Mutations in a minibinder against heat shock protein HslJ

The target was heat shock protein HslJ from Gammaproteobacteria: MSATIRHLLPAALAFSLMLGGCASTNSSVSVDELIHHTWLLASATDADGKPDTALTGGDRAPIALSFHPDRMGISNACNGMGGDYQVEGDTLKVGNLMQTMMACEPVLMAREDAIKKRLQQPLEMEIDDNASQLILRNNAGVMIFHPSADTTDR

The starting design was a 67-residue minibinder: MSEEEIEREAKENLEFILKFFKDLIKPGLYLKEYHYNPGNGTFILIFYDEDSGEIQIFMVRVDKLSR

Predicted structure:
């Protein structure tokens, strides 16, 4: 069934409430630590422990993850992407992703496919005490992120 | 899926898109119209750009990641 919903929207202010939408769980990883930083991919390995060059290829800035209380964003692949996430214990689960639909050079499209593939399955999280690394791992391999110098406030 | 469920899904996804794109899209874009196709999870977003006076059209797809 194809249903196209068409609405003409008035010029209304849409404001979002800044609510702590992610409930704290009994996790060793604090959501508060996640949202204080933009996380830049520093290295990645595949299931065999070899470098995953799809995630790191191209001349663009490293893949970046940003977390807000009720959503996350992914940048520096091909398209901008964002969507829901949950933290359950030490596990990150990414829900629906929304993304733009443009074409990029093949190496950046490979970044996009690779990061989406990693996020399709739950990821075990680890953040060290100084928030100097975020480690995301599952059966597909390991990704290590470093906080950006331009840390998002809050 | 009922029409009510489709409309609720579209509005929930649209809210996230507009909030997310505020950080990625230049300031001054004003949403005039949207279309949602639940068959392939695609939005067409039609913006008016206050700075240029032109229409900008974005296609956005919603992917549901399996667990």
């Amino acid at each position: 069934m194809s249903a196209t919903i068409r609405h003409l929207l008035p010029a209304a202010l849409a404001f979002s409430l800044m609510l702590g939408g992610c409930a704290s769980t009994n996790s060793s990883v604090s959501v508060d630590e996640l949202i204080h930083h933009t996380w830049l991919l520093a290295s990645a390995t595949d299931a065999d422990g070899k470098p995953d060059t799809a995630l790191t290829g191209g001349d663009r800035a490293p893949i970046a993850l940003s977390f807000h209380p009720d959503r996350m964003g992914i940048s520096n692949a091909c398209n901008g992407m964002g969507g829901d996430y949950q933290v359950e214990g030490d596990t990150l689960k990414v829900g629906n992703l929304m993304q733009t639909m443009m074409a990029c050079e093949p190496v950046l499209m490979a970044r996009e496919d690779a990061i989406k593939k990693r996020l399709q399955q739950p990821l075990e999280m680890e953040i060290d005490d100084n928030a100097s690394q975020l480690i995301l791992r599952n059966n597909a391999g390991v990704m290590i992120f470093h906080p950006s110098a331009d840390t998002t406030d809050r | 899926m009922s029409e009510e469920e489709i409309e609720r899904e579209a509005k929930e996804n649209l809210e996230f898109i507009l909030k997310f794109f505020k950080d990625l899209i230049k300031p001054g874009l004003y949403l005039k119209e949207y279309h949602y196709n639940p068959g392939n999870g695609t939005f067409i977003l039609i913006f008016y750009d206050e700075d240029s006076g032109e229409i900008q059209i974005f296609m956005v797809r919603v992917d549901k990641l399996s667990r």

All structures and binding outcomes described here were predicted by computation, and none was measured.

The first mutant carried p.Lys64Phe, an aromatic ring in place of a charged side chain on the binder's third strand. The starting design had no reliable placement on HslJ, so Lys64 had no assignable contacts. The predicted effect was neutral. The mutant could not be placed confidently either, and the starting design stayed as the parent, the best design so far.

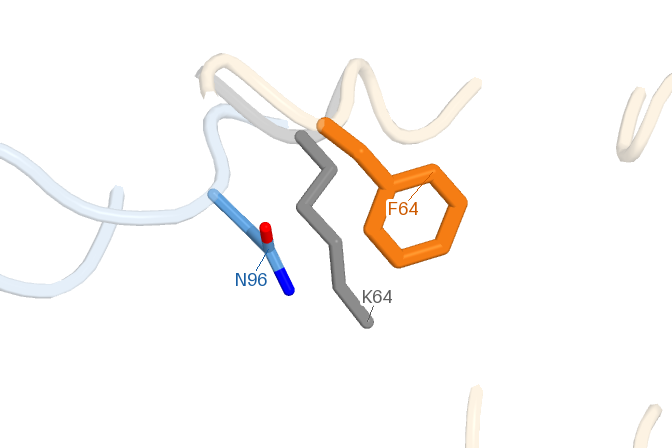
Binder mutation p.Lys64Phe with target Asn96; in the close-ups, the old side chain is gray, the new one orange and the target's residues blue. Each close-up shows one of several predicted models, with close polar atoms joined by dashes; the text goes by what most predictions agree on, which may be fewer bonds.

Next, p.Pro38Val in a binder loop was paired with p.Arg61Asp, a charge reversal on the third strand. Neither old residue had known partners on the target. Together the mutations had a negative predicted effect and were dropped. The binder's position remained uncertain, leaving no contacts to explain the decline.

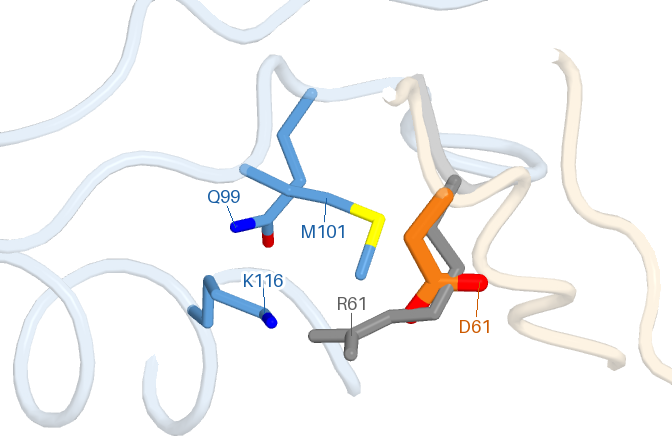
Binder mutation p.Arg61Asp with target Gln99, Met101 and Lys116.

The mutation p.Lys19Glu reversed a charge on the binder's first helix, while p.Val60Ser put a small polar residue on its third strand. What the old residues touched was again unknown. The predicted effect was negative. No dependable complex emerged to suggest why, and the parent stood.

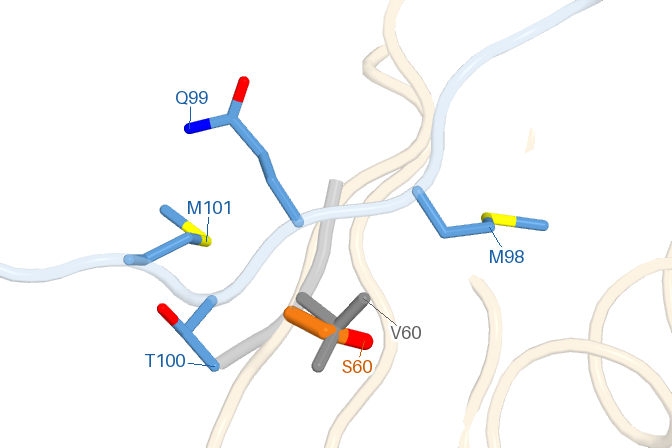
Binder mutation p.Val60Ser with target Met98, Gln99, Thr100 and Met101.

At the same helix position, still without defined contacts, p.Lys19Arg kept the charge and spread it over a guanidinium group. The prediction was essentially unchanged. This mutant also lacked a settled position on the target and was not kept.

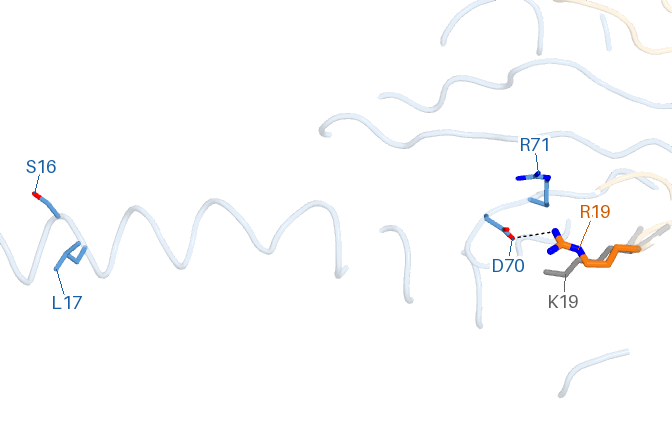
Binder mutation p.Lys19Arg with target Ser16, Leu17, Asp70 and Arg71.

Near the binder's C terminus, p.Asp63Ser on the third strand was combined with p.Ser66Asn in the following loop. Neither old residue had an established contact. The predicted effect was positive, and this mutant became the parent. The binder now had a defined position, with the backbone of Ser63 hydrogen-bonded to that of target Leu97. Asn66 bonded to the backbone of target Val94 and Leu119 and rested against Gln121. Removing an acid may have eased strand pairing, and the amide may have anchored the tail, but neither mutation was tested alone.

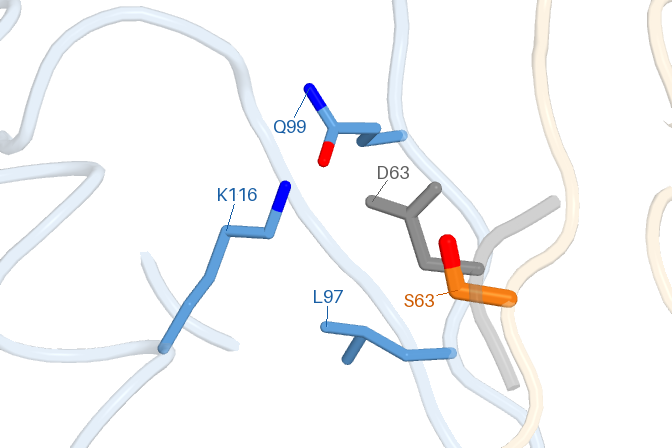
Binder mutation p.Asp63Ser with target Leu97, Gln99 and Lys116.

On the first helix, p.Leu24Phe enlarged a residue that lay against target Gly80, Met81 and Met98. A large positive predicted effect made this the new parent. Phe24 sat against target His68, Arg71, Met72, Gly73 and Gly82, while binder Ile25 took over Gly80 and Met98. Binder Lys19 gained a salt bridge to target Asp84, although Val60 left target Met98 and Leu65 lost its backbone bond to target Gly95. Glycines leave the face of a sheet exposed, and a flat ring probably covered that surface better than leucine.

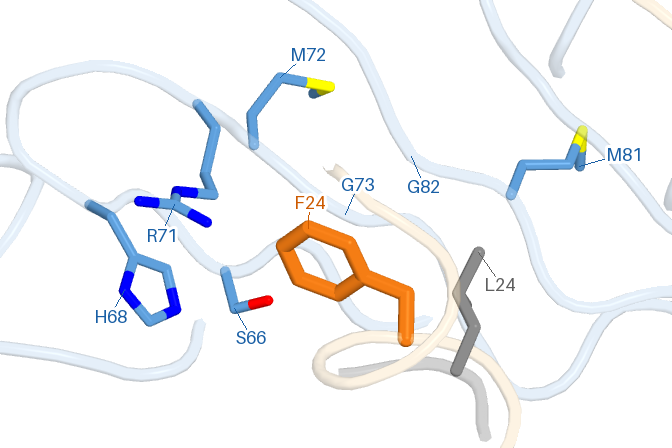
Binder mutation p.Leu24Phe with target His68, Arg71, Met72, Gly73 and Gly82.

The mutation p.Phe16Leu replaced a ring on the same helix that touched target Asn96, Leu97 and Met98. Its predicted effect was negative, so Phe16 stayed. Leucine reached only Met98, and the binder shifted, with Lys19 leaving target Asp84 and approaching the like charge of target Arg71. The ring's breadth probably helped hold the helix in place.

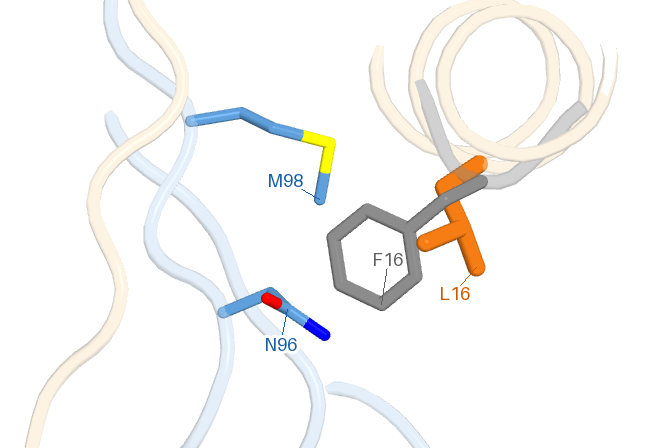
Binder mutation p.Phe16Leu with target Asn96 and Met98, the old binder overlaid on the new pose.

Binder Ile25, in contact with target Gly80, Met98 and Thr100, was exchanged for its isomer by p.Ile25Leu. The predicted effect was strongly negative, and the parent was retained. Leu25 only grazed Gly80 and Thr100 and no longer met Met98, while binder Phe20 lost target Arg71 and Gly83. Isoleucine's branch close to the backbone apparently filled this spot in a way that an equally hydrophobic leucine could not.

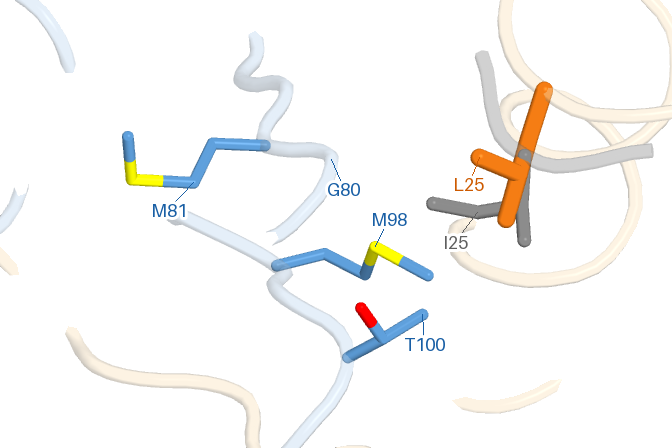
Binder mutation p.Ile25Leu with target Gly80, Met81, Met98 and Thr100.

Another mutant joined p.Asn40Thr, at a loop position with no lasting target contact, to p.Leu65Phe on the third strand, where leucine touched target Val94, Leu97, Leu119 and Gln120. The pair was predicted to be neutral and was not carried forward. Phe65 kept those partners and added target Lys116 and a backbone bond to Gly95. However, binder Ser63 lost hydrogen bonds to target Gln99 and Lys116, and the Lys19 salt bridge disappeared, so gains and losses may have cancelled.

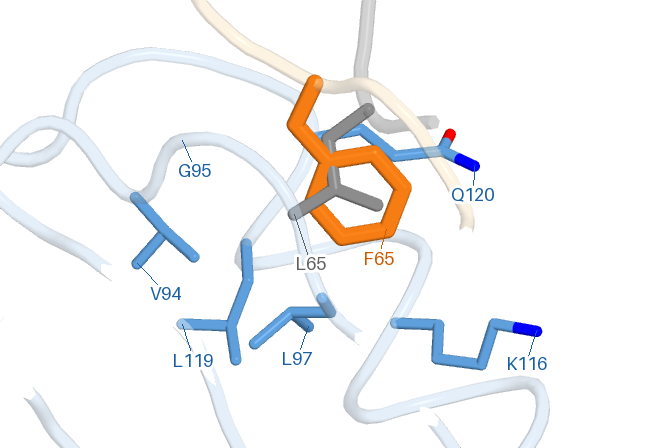
Binder mutation p.Leu65Phe with target Val94, Gly95, Leu97, Lys116, Leu119 and Gln120.

With p.Phe24Tyr, a hydroxyl was added to the binder ring that covered target His68, Arg71, Met72, Gly73 and Gly82. This had a negative predicted effect, and phenylalanine was kept. Tyr24 hydrogen-bonded to His68 but gave up its packing against Arg71 and Gly82. Accommodating the hydroxyl probably drew the ring out of its best position.

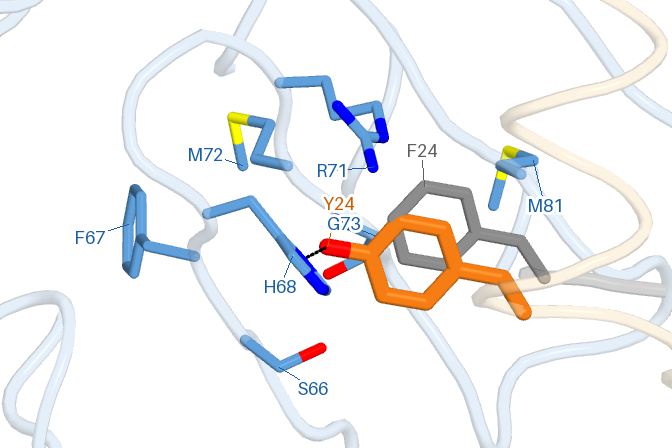
Binder mutation p.Phe24Tyr with target His68, Arg71, Met72 and Gly73.

The helix mutation p.Asn13Tyr was then tried with p.Leu65Phe. Asn13 had no consistent partner, whereas Leu65 lay among target Val94, Leu97, Leu119 and Gln120. The predicted effect was large and negative, and both were discarded. Tyr13 merely brushed target Asn96, and Phe65 kept the leucine's partners and bonded to the Gly95 backbone. Binder Phe21 lost target Met98, and Phe24 lost target Gly82. Since Phe65 had been tolerated earlier, the bulky tyrosine may have disturbed the helix, though it was not tested alone.

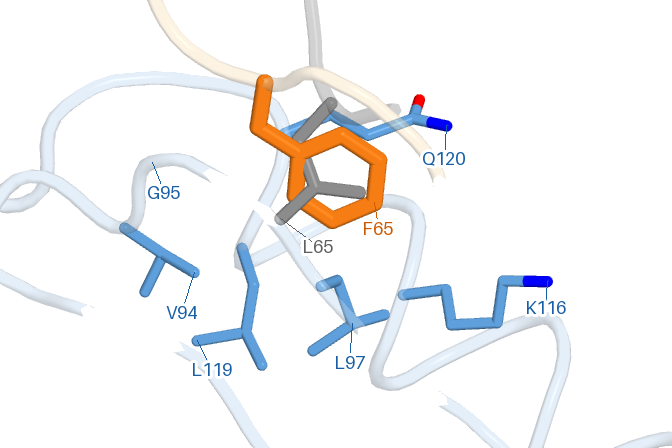
Binder mutation p.Leu65Phe with target Val94, Gly95, Leu97, Leu119 and Gln120.

At the binder's last residue, p.Arg67Tyr replaced an arginine that made only glancing contact with target Lys93, Val94, Gln120 and Gln121. The predicted effect was neutral, leaving the parent in place. Tyr67 lay against target Lys93, Gln120, Gln121 and Pro122 and hydrogen-bonded to the Val94 backbone. The contacts did not explain why this fuller fit brought no benefit.

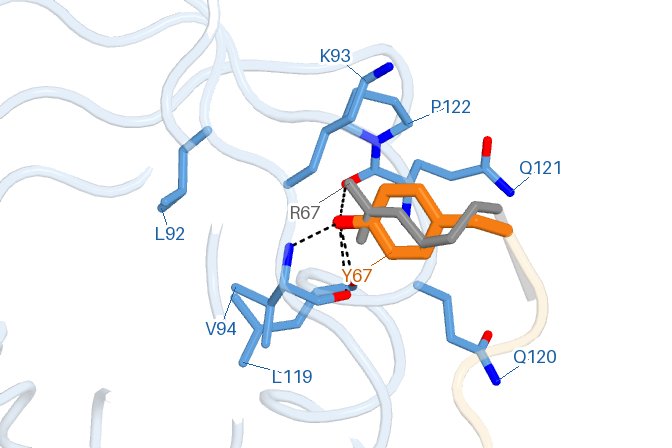
Binder mutation p.Arg67Tyr with target Lys93, Val94, Gln120, Gln121 and Pro122.

Back on the helix, p.Phe20Met substituted a flexible chain for a ring spanning target Arg71, Gly82, Gly83, Asp84 and Met98. A strongly negative effect was predicted, and the mutant was set aside. Met20 held only Arg71 and Gly82, the binder moved, and its Phe16 came away from target Asn96 and Leu97. A rigid ring over the glycines seemed important for seating the whole helix.

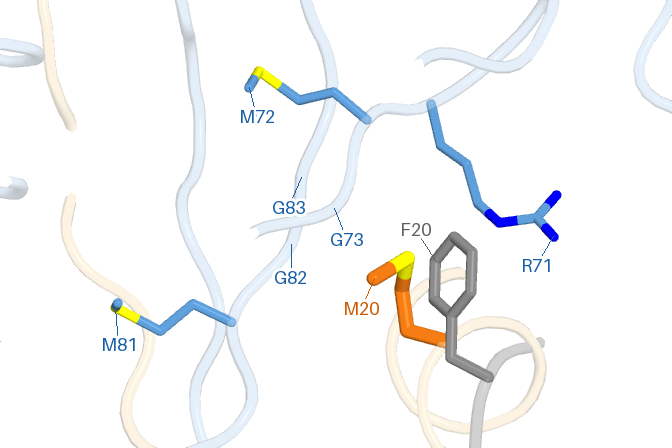
Binder mutation p.Phe20Met with target Arg71, Gly82 and Gly83, the old binder overlaid on the new pose.

The next mutant combined p.Leu65Phe with p.Arg67Gln. In the parent, Leu65 contacted target Val94, Leu97, Leu119 and Gln120, and Arg67 skimmed Lys93, Val94, Gln120 and Gln121. The predicted effect was positive, and both mutations passed into the parent. Phe65 again added target Lys116 and the Gly95 backbone bond, while Gln67 lightly touched target Asn96. Binder Phe16 gained target Gly83, and Asn66 gained target Lys93 and a bond to the Val94 backbone. The Lys19 salt bridge and the Ser63 bonds to target Gln99 and Lys116 were lost. The larger ring may have worked together with the removal of a positive charge near target Lys93, but neither mutation was isolated.

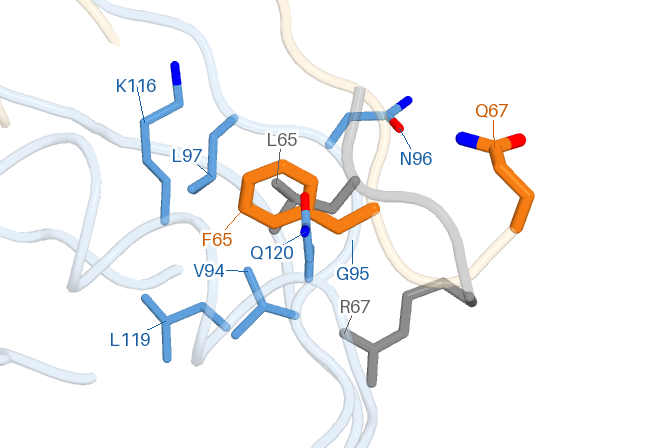
Binder mutations p.Leu65Phe and p.Arg67Gln with target Val94, Gly95, Asn96, Leu97, Lys116, Leu119 and Gln120.

On this parent, p.Ser2Thr altered a residue with no stable target contact, and p.Met59Leu altered a third-strand residue that met target Met101 through both packing and a backbone bond. The predicted effect was strongly negative, so neither was kept. Thr2 still had no partner and Leu59 retained both interactions, but binder Phe24 lost target Gly82 and Lys64 lost target Asn96. These modest changes did not readily account for so large a decline.

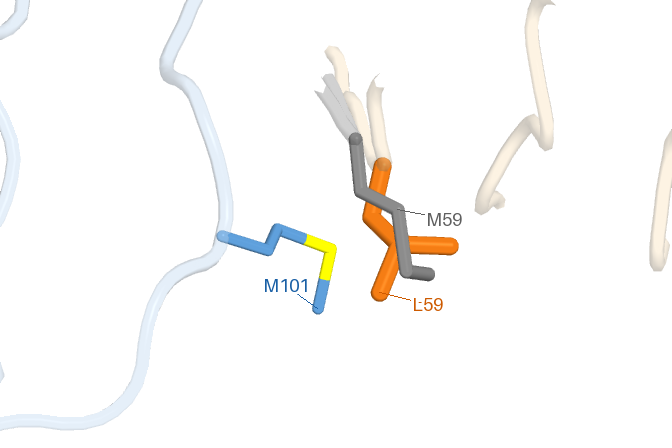
Binder mutation p.Met59Leu with target Met101.

Neighboring helix residues were changed by p.Glu15Ala and p.Phe16Met. Glu15 had no regular partner, while Phe16 now covered target Gly83, Asn96, Leu97 and Met98. The pair gave a negative predicted effect and was dropped. Ala15 stayed out of the interface, and Met16 reached only Asn96 and Met98. Binder Phe20 traded target Arg71 and Gly83 for Gly80 and Met81, and Phe24 lost target Gly82, suggesting that the ring at position 16 had kept the other rings aligned.

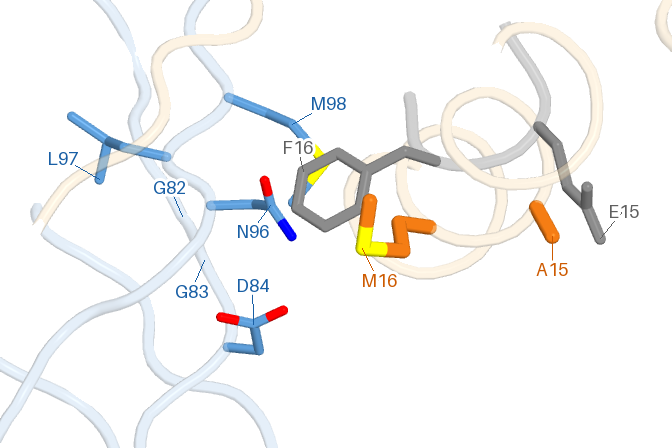
Binder mutations p.Phe16Met and p.Glu15Ala with target Gly83, Asn96, Leu97 and Met98.

The mutation p.Phe16Met was also paired with p.Thr42Ile on the second strand. Phe16 had the same partners as before, and Thr42 leaned on target Met101. Here too the predicted effect was negative, and the parent stood. Ile42 kept Met101, Met16 lost target Gly83 and Leu97, and binder Phe20 and Phe24 changed contacts as in the previous mutant. The repeated pattern, along with the earlier leucine result, pointed to loss of the Phe16 ring as the likely cause.

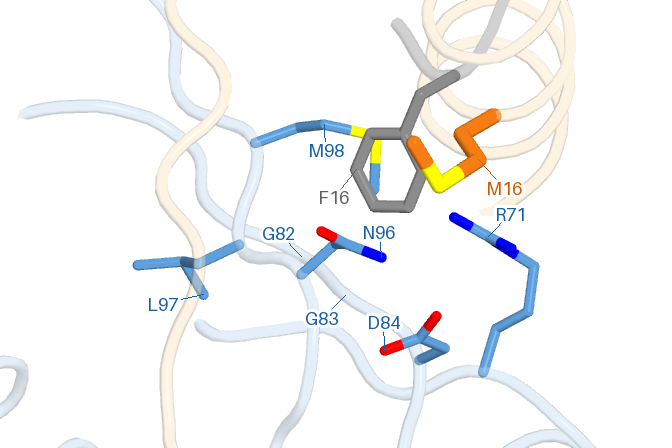
Binder mutation p.Phe16Met with target Arg71, Gly82, Gly83, Asn96, Leu97 and Met98.

The best design carried p.Leu24Phe, p.Asp63Ser, p.Leu65Phe, p.Ser66Asn and p.Arg67Gln. Their combined predicted effect relative to the start was strongly positive, and the interface was modelled with confidence.

Its sequence was: MSEEEIEREAKENLEFILKFFKDFIKPGLYLKEYHYNPGNGTFILIFYDEDSGEIQIFMVRVSKFNQ

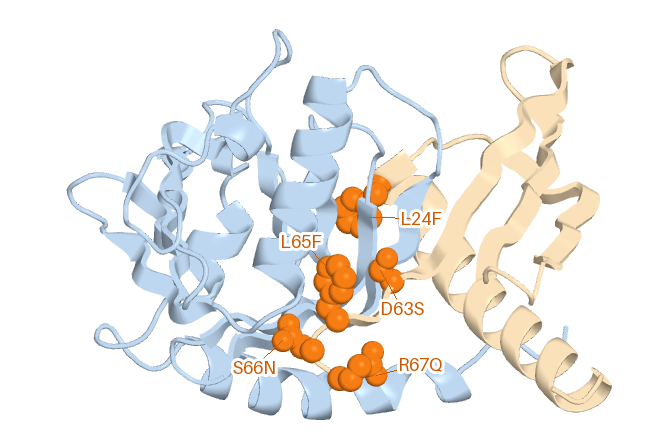
The final complex, with HslJ pale blue, the binder pale orange and the side chains that differ from the start as orange spheres.

Overall, the predictions favored a binder that laid a hydrophobic helix face across the glycine-rich strands of HslJ and around its Met98. Phenylalanine was preferred at binder positions 16, 20 and 24, probably because flat rings suited that open surface, and isoleucine was preferred at 25. Binder Ile17, Phe21, Val60 and Val62 also gathered around target Met98, and Asp23 formed a salt bridge with target Arg71.

The favored design also paired its third strand with the target, through backbone bonds from binder Met59, Arg61, Ser63 and Phe65 to target Met101, Gln99, Leu97 and Gly95, respectively. A small neutral serine at 63 was favored together with an asparagine at 66 that bonded to the target backbone. So was phenylalanine at 65, against target Val94, Leu97 and Leu119, when accompanied by glutamine at 67.

The predictions argued against leucine or methionine at binder position 16, methionine at 20, leucine or tyrosine at 24 and leucine at 25. Tyrosine at 13 and leucine at 59 were also suspect, though each appeared only in a double mutant. The salt bridge from binder Lys19 to target Asp84 appeared dispensable, and extra packing at position 67 brought no predicted gain.